Target, the hydrogenase maturation factor HypA from Desulfarculaceae: MSIAQSLLSIVLEEAGRHQVQRVTKVAVKVGAWANVVPSSLTFSFDLIKEGTLAAEAILAIEQMPAQGVCHACGASIDMAQPVFACPECHSKDIELTSGQELYVDHIEAE

Starting design, a 94-residue minibinder: GKVIIPPNERLNFKPTVKDVMENVAKNPEKAAAFTFTSKKGDEYNFLLYYAKGIIEVASLRKKLSKKAYKELLAALKKEVKAFGVKATIEIYNQ

Folding the sequences together gives this model.
Amino acid sequence: MSIAQSLLSIVLEEAGRHQVQRVTKVAVKVGAWANVVPSSLTFSFDLIKEGTLAAEAILAIEQMPAQGVCHACGASIDMAQPVFACPECHSKDIELTSGQELYVDHIEAE
Amino acid sequence: GKVIIPPNERLNFKPTVKDVMENVAKNPEKAAAFTFTSKKGDEYNFLLYYAKGIIEVASLRKKLSKKAYKELLAALKKEVKAFGVKATIEIYNQ
Repeated sequence: MSIAQSLLSIVLEEAGRHQVQRVTKVAVKVGAWANVVPSSLTFSFDLIKEGTLAAEAILAIEQMPAQGVCHACGASIDMAQPVFACPECHSKDIELTSGQELYVDHIEAE
Repeated sequence: GKVIIPPNERLNFKPTVKDVMENVAKNPEKAAAFTFTSKKGDEYNFLLYYAKGIIEVASLRKKLSKKAYKELLAALKKEVKAFGVKATIEIYNQ
């Protein structure tokens, strides 16, 4: 899975900058609309991490909810379901404020 | 000694259109959002939903230029073909 390979590459490059001997934990935040299945990501990461500085690392995933805001009326929008217009004022000027997260929050290493 | 490497911009990664389409093909009836950057450098945010043979794509906040529209459509068609997804693409340029 290409996302798991990207994650491992980023972790190894950043761990290398810190002259660590091994990575023990990779904490990742995954938004509900990043369209990433946490169990699939963990499985792929566990397969490809072998033989690297991250071979013994635990991948910890926090799933973040999808939320939006309407810029026409200021309403907060629960975006657990697809929303193409503000449910209050029907404006299409909505911004996704959370739910696209796909990043390493921190790395624990030795 | 224990080391904690805090968040920084090198630890961010963004899925490509290919990554989004691969996951959509495996997980129908779920929404996805992604960022697309045109060749001119303009950045667009989209909401994508795949169900019942239709891939719906809507630009959030700003309207695609005619050129960016063609670039996005070409990128989506390429990945639909590559993954063997049988779907009609509908882009709502609002």

Every structure and effect below came from a computer model's assessment of the predicted interface; nothing was measured.

The site had two main parts. The binder's N-terminal segment ran along the target strand from L102 to E110, making backbone hydrogen bonds and reaching the neighbouring helical residues I3, I10, E14 and H18. The binder's body met target loop residues W33, N35, P82 and F84, with binder R61 extending to target H71, D93 and E95. Below, residues belong to the binder unless marked as the target's. Each design was made from the running best, initially the starting sequence.

## Design 1: V24S

V24S put a small polar side chain in the first helix, where valine had grazed target N35. With this edit, predicted binding weakened. No reliable pose emerged, so contacts could not explain the loss, though valine may have supported the binder's own fold. V24 stayed.

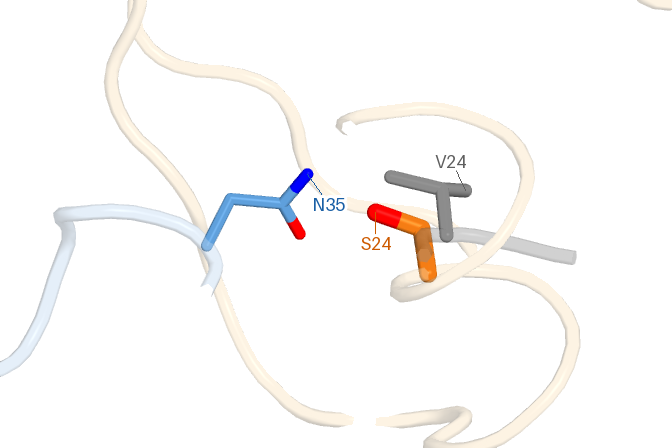
V24S beside target N35, with the old side chain in gray, the new one in orange and the target in blue. The close-ups each come from a single predicted structure, whose polar contacts are dashed; a bond that most other predictions lack is treated as absent in the text.

## Design 2: I4F and A32E

I4F enlarged a first-strand residue that lay against target H106, and A32E put a charge on a third-strand residue touching target N35. With both, the binder was expected to bind less tightly. The complex could not be modelled with confidence, and the effects of bulk and charge could not be separated. Neither edit was kept.

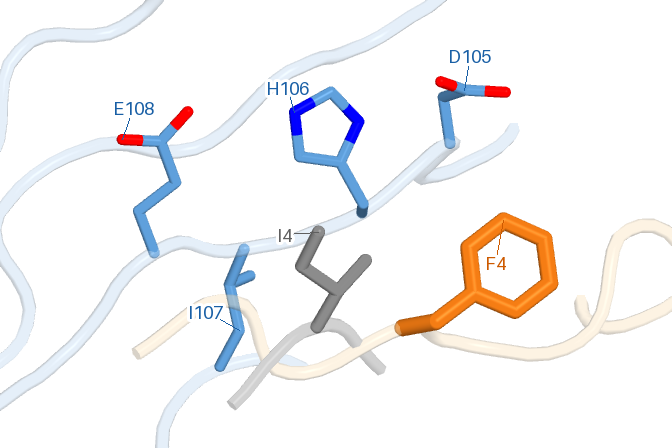
I4F with target D105, H106, I107 and E108.

## Design 3: F13L

F13L removed the ring from a loop residue resting on target I3, I10 and L102. When assessed, the design performed like the running best in the prediction. Leucine still reached target I3 and L102 but not I10, while N23 and A32 lost interactions with target N35. A smaller hydrophobic group apparently sufficed, but F13 was retained.

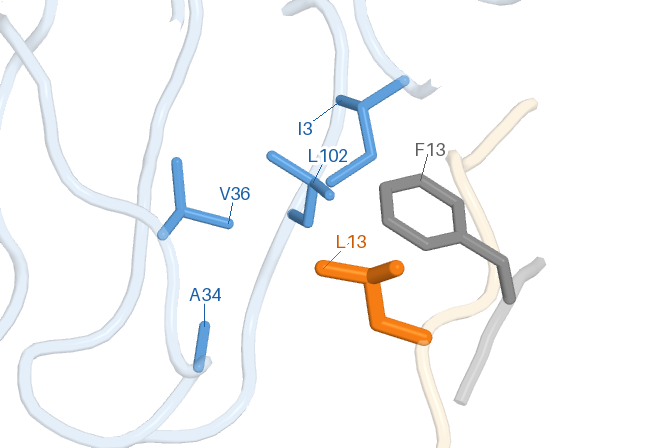
F13L near target I3, A34, V36 and L102, with the old binder overlaid on the new pose.

## Design 4: L11F

L11F enlarged a loop residue that touched target E14 and V104 and shared a backbone hydrogen bond with the latter. The edit basically left predicted binding as it was. Phenylalanine preserved those interactions and added target I10 and I107, and F13 and Y49 also gained contacts. More contact did not translate into an advantage, and L11 stayed.

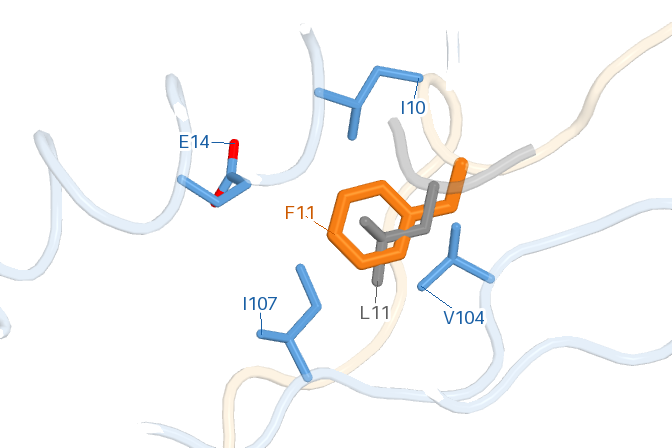
L11F among target I10, E14, V104 and I107.

## Design 5: A33F

A33F placed a ring in the third strand, where alanine touched target Q100 and paired its backbone with target W33. With A33F, modelled binding weakened. The new pose was too uncertain to read, but a ring may not fit where the two backbones approach so closely. The edit was dropped.

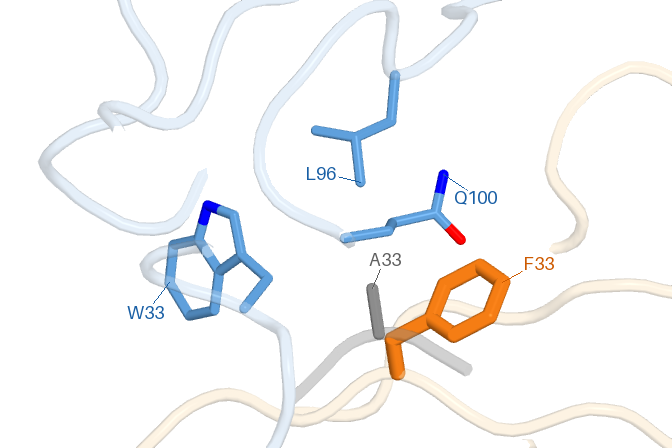
A33F with target W33, L96 and Q100.

## Design 6: A31P

A31P constrained the backbone at a third-strand alanine lying against target W33 and P82. With proline, the binder was expected to bind about as tightly. P31 kept the contact with target W33 and lost the one with P82, suggesting that the latter contributed little. The edit was not carried forward.

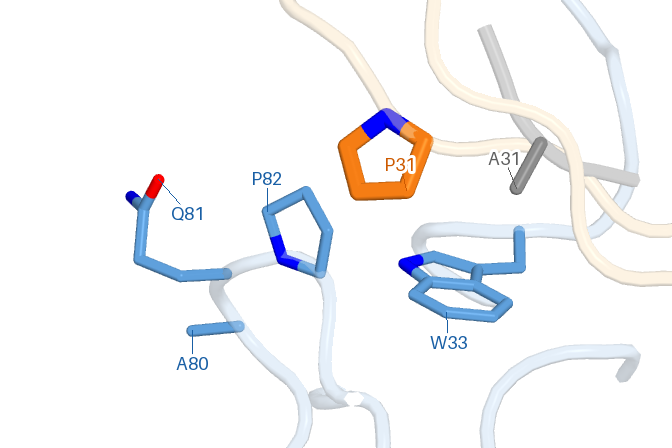
A31P near target W33, A80, Q81 and P82.

## Design 7: A31K

A31K gave the same alanine, beside target W33 and P82, a long, positively charged side chain. In the prediction, this design far outperformed the running best. K31 lay against target W33 and hydrogen-bonded to the backbone of target A80, while K30 gained a bond to the backbone of target V36. Lysine probably suited the site because its carbon chain could cover the aromatic ring while its amine reached a carbonyl inaccessible to alanine or proline. This became the running best.

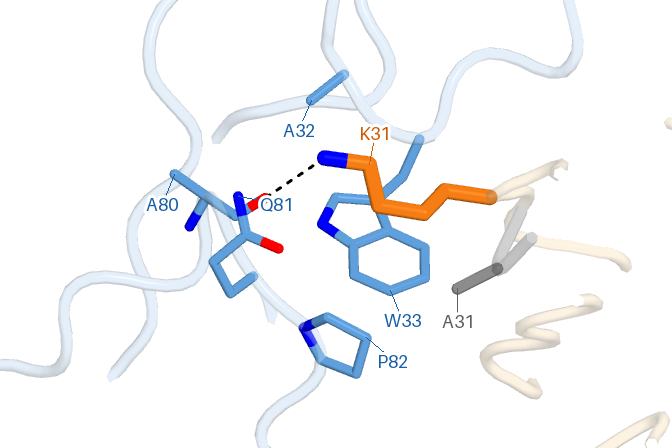
A31K with target A32, W33, A80, Q81 and P82.

## Design 8: A58R and R61K

A58R enlarged a fifth-strand residue touching target F84. R61K shortened a loop residue that hydrogen-bonded to target H71, formed a salt bridge with target D93 and contacted target I94 and E95. Together, the edits reduced predicted binding. R58 still met target F84, but K61 retained only target E95. Lysine may have been unable to replace arginine's branched hydrogen-bonding group, although A58R could also have contributed. Both were discarded.

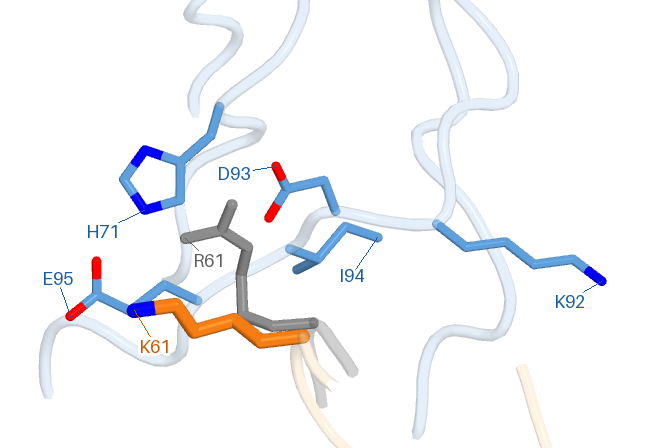
R61K beside target H71, K92, D93, I94 and E95.

## Design 9: F13Y

F13Y added a hydroxyl to the loop phenylalanine, which in the running best rested only on target I3. With F13Y, predicted binding improved. Tyrosine contacted target I3, N35 and L102 and hydrogen-bonded to that asparagine. Contacts at the N-terminus also rearranged, with K2 replacing V3 as the backbone partner of target A109. Since leucine had made little difference earlier, the benefit plausibly came from adding a polar tip to a hydrophobic side chain. F13Y joined A31K in the running best.

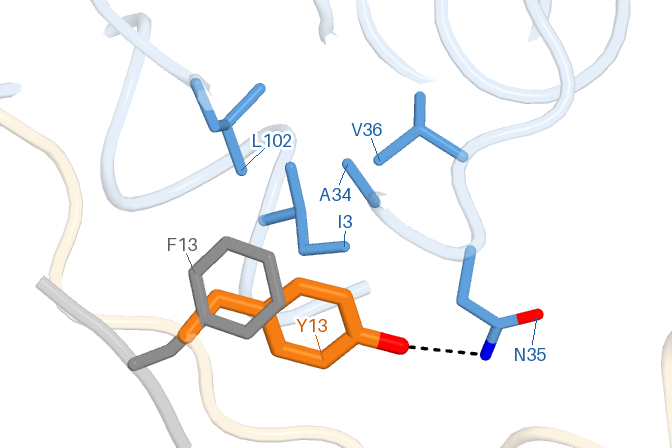
F13Y among target I3, A34, N35, V36 and L102.

## Design 10: L60K

L60K put a charge on a loop residue that only brushed target I94 and L96. With lysine, the binder was expected to bind about as tightly as before. K60 formed a hydrogen bond to target Q100, and Y49 gained contact with target F84. The new bond may simply have replaced one to water. L60 stayed.

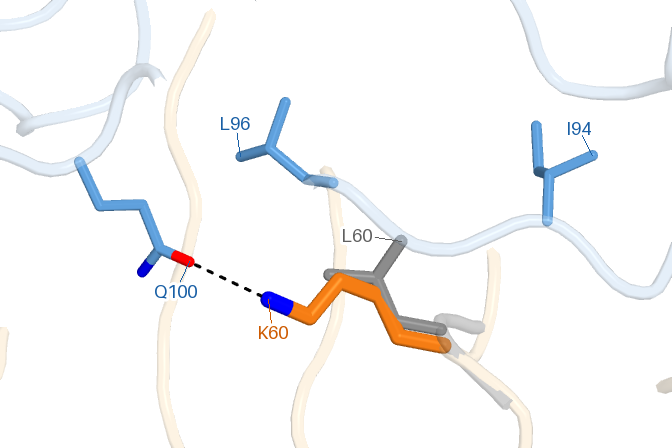
L60K near target I94, L96 and Q100.

## Design 11: Y49H

Y49H put a smaller ring in the fourth strand, where tyrosine leaned on target P82. On assessment, predicted binding was comparable to that of the running best. Histidine maintained the same contact, so either ring seemed able to cover the proline. Y49 was retained.

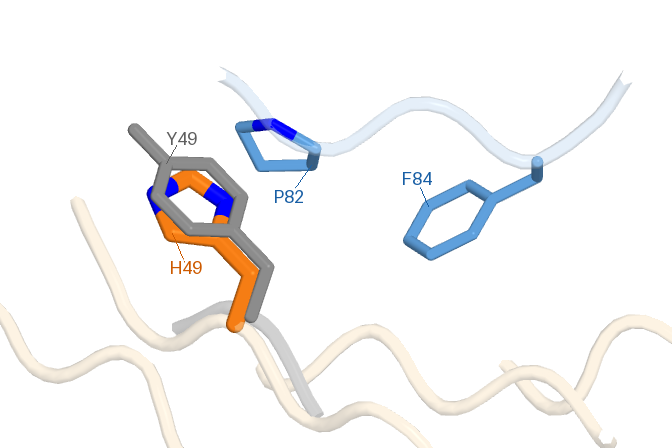
Y49H with target P82 and F84.

## Design 12: V3A

V3A trimmed a first-strand residue that sat against target H106. The edit left modelled binding essentially unchanged. A3 gave up that contact and made a backbone hydrogen bond with target A109, while I5 replaced I4 as the backbone partner of target I107. The strand appeared able to pair in either of two alignments at little cost. V3A was not kept.

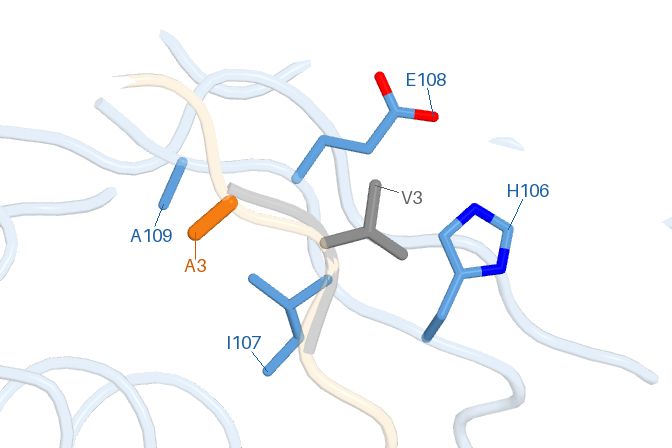
V3A alongside target H106, I107, E108 and A109.

## Design 13: P6N and K31H

P6N replaced a first-strand proline touching target E14, V104 and I107. K31H replaced the lysine that spanned target W33 and the backbone of target A80. With both, predicted binding held steady. N6 only skimmed target D105 and H106, whereas H31 contacted target W33 and P82 and hydrogen-bonded to the backbone of target A32. Histidine may have filled lysine's role through a different backbone partner, though opposing effects of the two edits could not be excluded. Neither was carried forward.

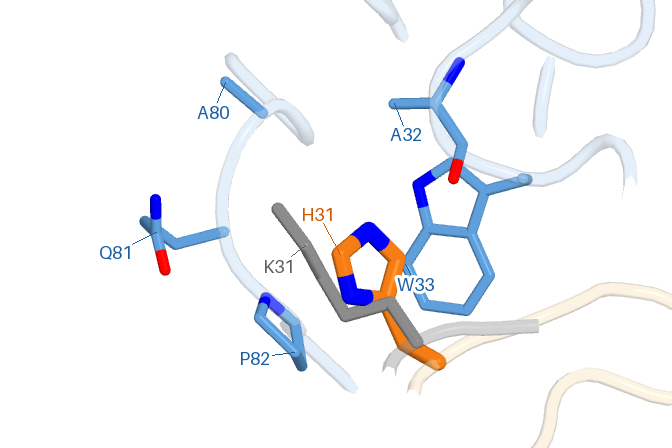
K31H with target A32, W33, A80, Q81 and P82.

## Design 14: G1L

G1L added a hydrophobic side chain at the N-terminus, where glycine had scarcely reached target A109. With leucine, the binder was expected to bind with much the same strength. L1 made only glancing contact with target A109 and E110, probably lying too far toward the edge to be buried. G1 stayed.

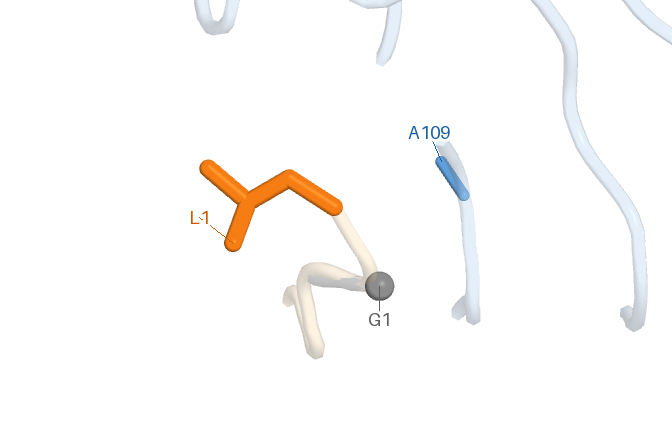
G1L beside target A109.

## Design 15: P7I and K30Y

P7I replaced a loop proline that had no consistent target contact in the running best. K30Y replaced a third-strand lysine resting on target N35. The design was predicted to outperform the running best. I7 settled against target E14, V104, H106 and I107 and made a backbone hydrogen bond with target D105. Y30 covered target N35 and V37 and hydrogen-bonded to the former.

Replacing proline frees a backbone NH, which may have helped strand pairing, while tyrosine offered the target loop both a ring and a polar group. Neither edit was tested alone, so the gain belonged to the pair. Both entered the running best.

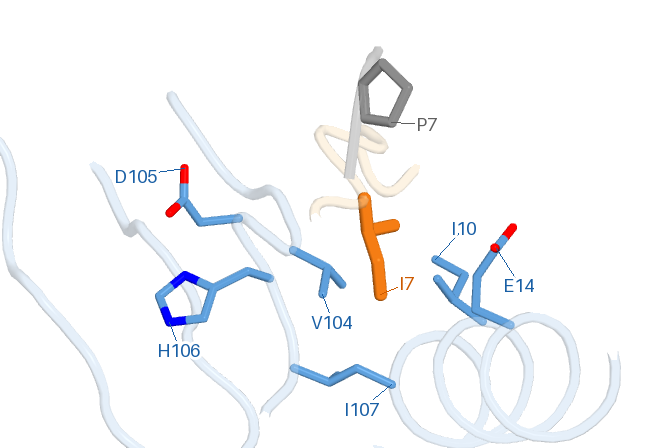
P7I near target I10, E14 and V104 to I107, with the old binder overlaid on the new pose.

## Design 16: I7Y and N23I

I7Y enlarged the residue lying against target E14, V104, H106 and I107. N23I removed a first-helix amide that hydrogen-bonded to target N35 and touched target V37. The pair sharply reduced predicted binding. Y7 kept its backbone bond and reached target I10 but lost target H106 and I107, and N8 lost its backbone bonds to target V104 and D105. I23 touched target N35 without bonding to it. Crowding of the paired strands, loss of the amide or both could have been responsible. The edits were dropped.

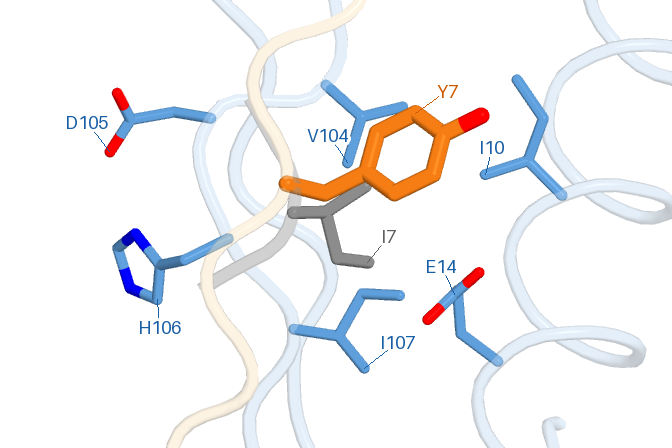
I7Y among target I10, E14 and V104 to I107.

## Design 17: L48K

L48K introduced a charge in the fourth strand, where leucine had only grazed target W33. With L48K, predicted binding weakened greatly. K48 found no stable target partner and the pose shifted, rearranging the contacts of L11 and breaking the hydrogen bond from Y13 to target N35. Leucine probably mattered indirectly, by supporting the fold that positioned other residues. L48 stayed.

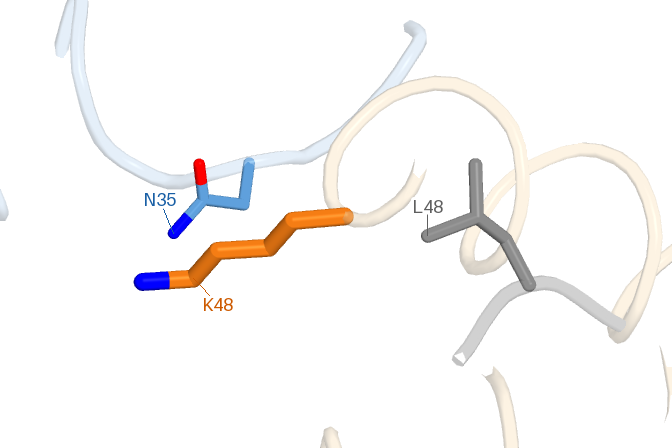
L48K and target N35, with the old binder overlaid on the new pose.

## Design 18: A32N and R61N

A32N enlarged the third-strand alanine next to target N35, and R61N shortened the arginine that engaged target H71, D93 and E95. With both, the binder was expected to bind much less tightly. N32 gained hydrogen bonds to the backbone of target A34 and N35, but A33 lost its backbone bond with target W33. N61 only brushed target K92 to E95, with no salt bridge. Either disruption might have outweighed the new bonds. Neither edit was kept.

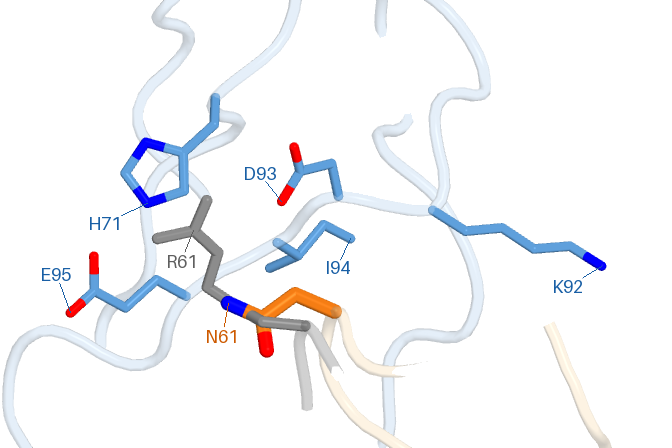
R61N beside target H71, K92, D93, I94 and E95.

## Design 19: R10Q

R10Q removed the charge from a second-strand residue that by now only lightly touched target L102 and Y103. In the prediction, the design performed like the running best. Q10 lay against target Y103 and hydrogen-bonded to the backbone of target L102, but these contacts apparently added little. R10 was retained.

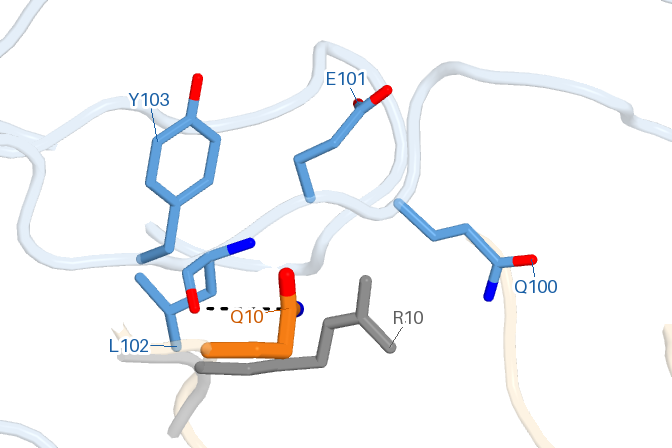
R10Q with target Q100, E101, L102 and Y103.

## The overall best

Design 15 was the best overall. It carried P7I, F13Y, K30Y and A31K, had a confidently modelled interface, and was predicted to bind far better than the starting design.

Its sequence: GKVIIPINERLNYKPTVKDVMENVAKNPEYKAAFTFTSKKGDEYNFLLYYAKGIIEVASLRKKLSKKAYKELLAALKKEVKAFGVKATIEIYNQ

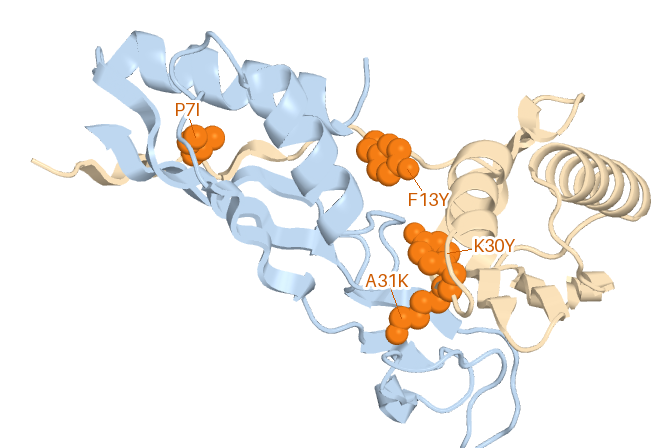
The whole final complex, with the target in pale blue, the binder in pale orange and the side chains changed by P7I, F13Y, K30Y and A31K as orange spheres.

## What this target wants from a binder

The predictions favored a binder that paired its backbone along target L102 to A109, through V3, I5, I7, N8, E9 and L11 in the best design. Hydrophobic side chains at positions 5, 7 and 11 bridged that strand and the neighbouring target helix. Isoleucine was the favored choice at position 7, although its comparisons with proline and tyrosine each involved a second edit.

Around target W33 and N35, the predictions favored side chains that could both cover a surface and form a hydrogen bond. The clearest cases were lysine at position 31, where histidine might also serve, and tyrosine at 13. Y30 and N23 fitted the same pattern, on the evidence of paired edits. Farther along, L47, Y49 and A58 covered target W33, P82 and F84 respectively, and arginine at 61 reached target H71 and D93 as neither lysine nor asparagine did.

The predictions argued against a bulky ring at position 33, serine in place of V24 and lysine in place of L48, even though the last two positions hardly touched the target. Enlarging A32 and replacing R61 also looked unfavorable, but neither was tested alone. The single edits at positions 1, 3, 10, 11, 49 and 60 made little difference, several despite new contacts, so an added contact alone was a poor guide to tighter predicted binding.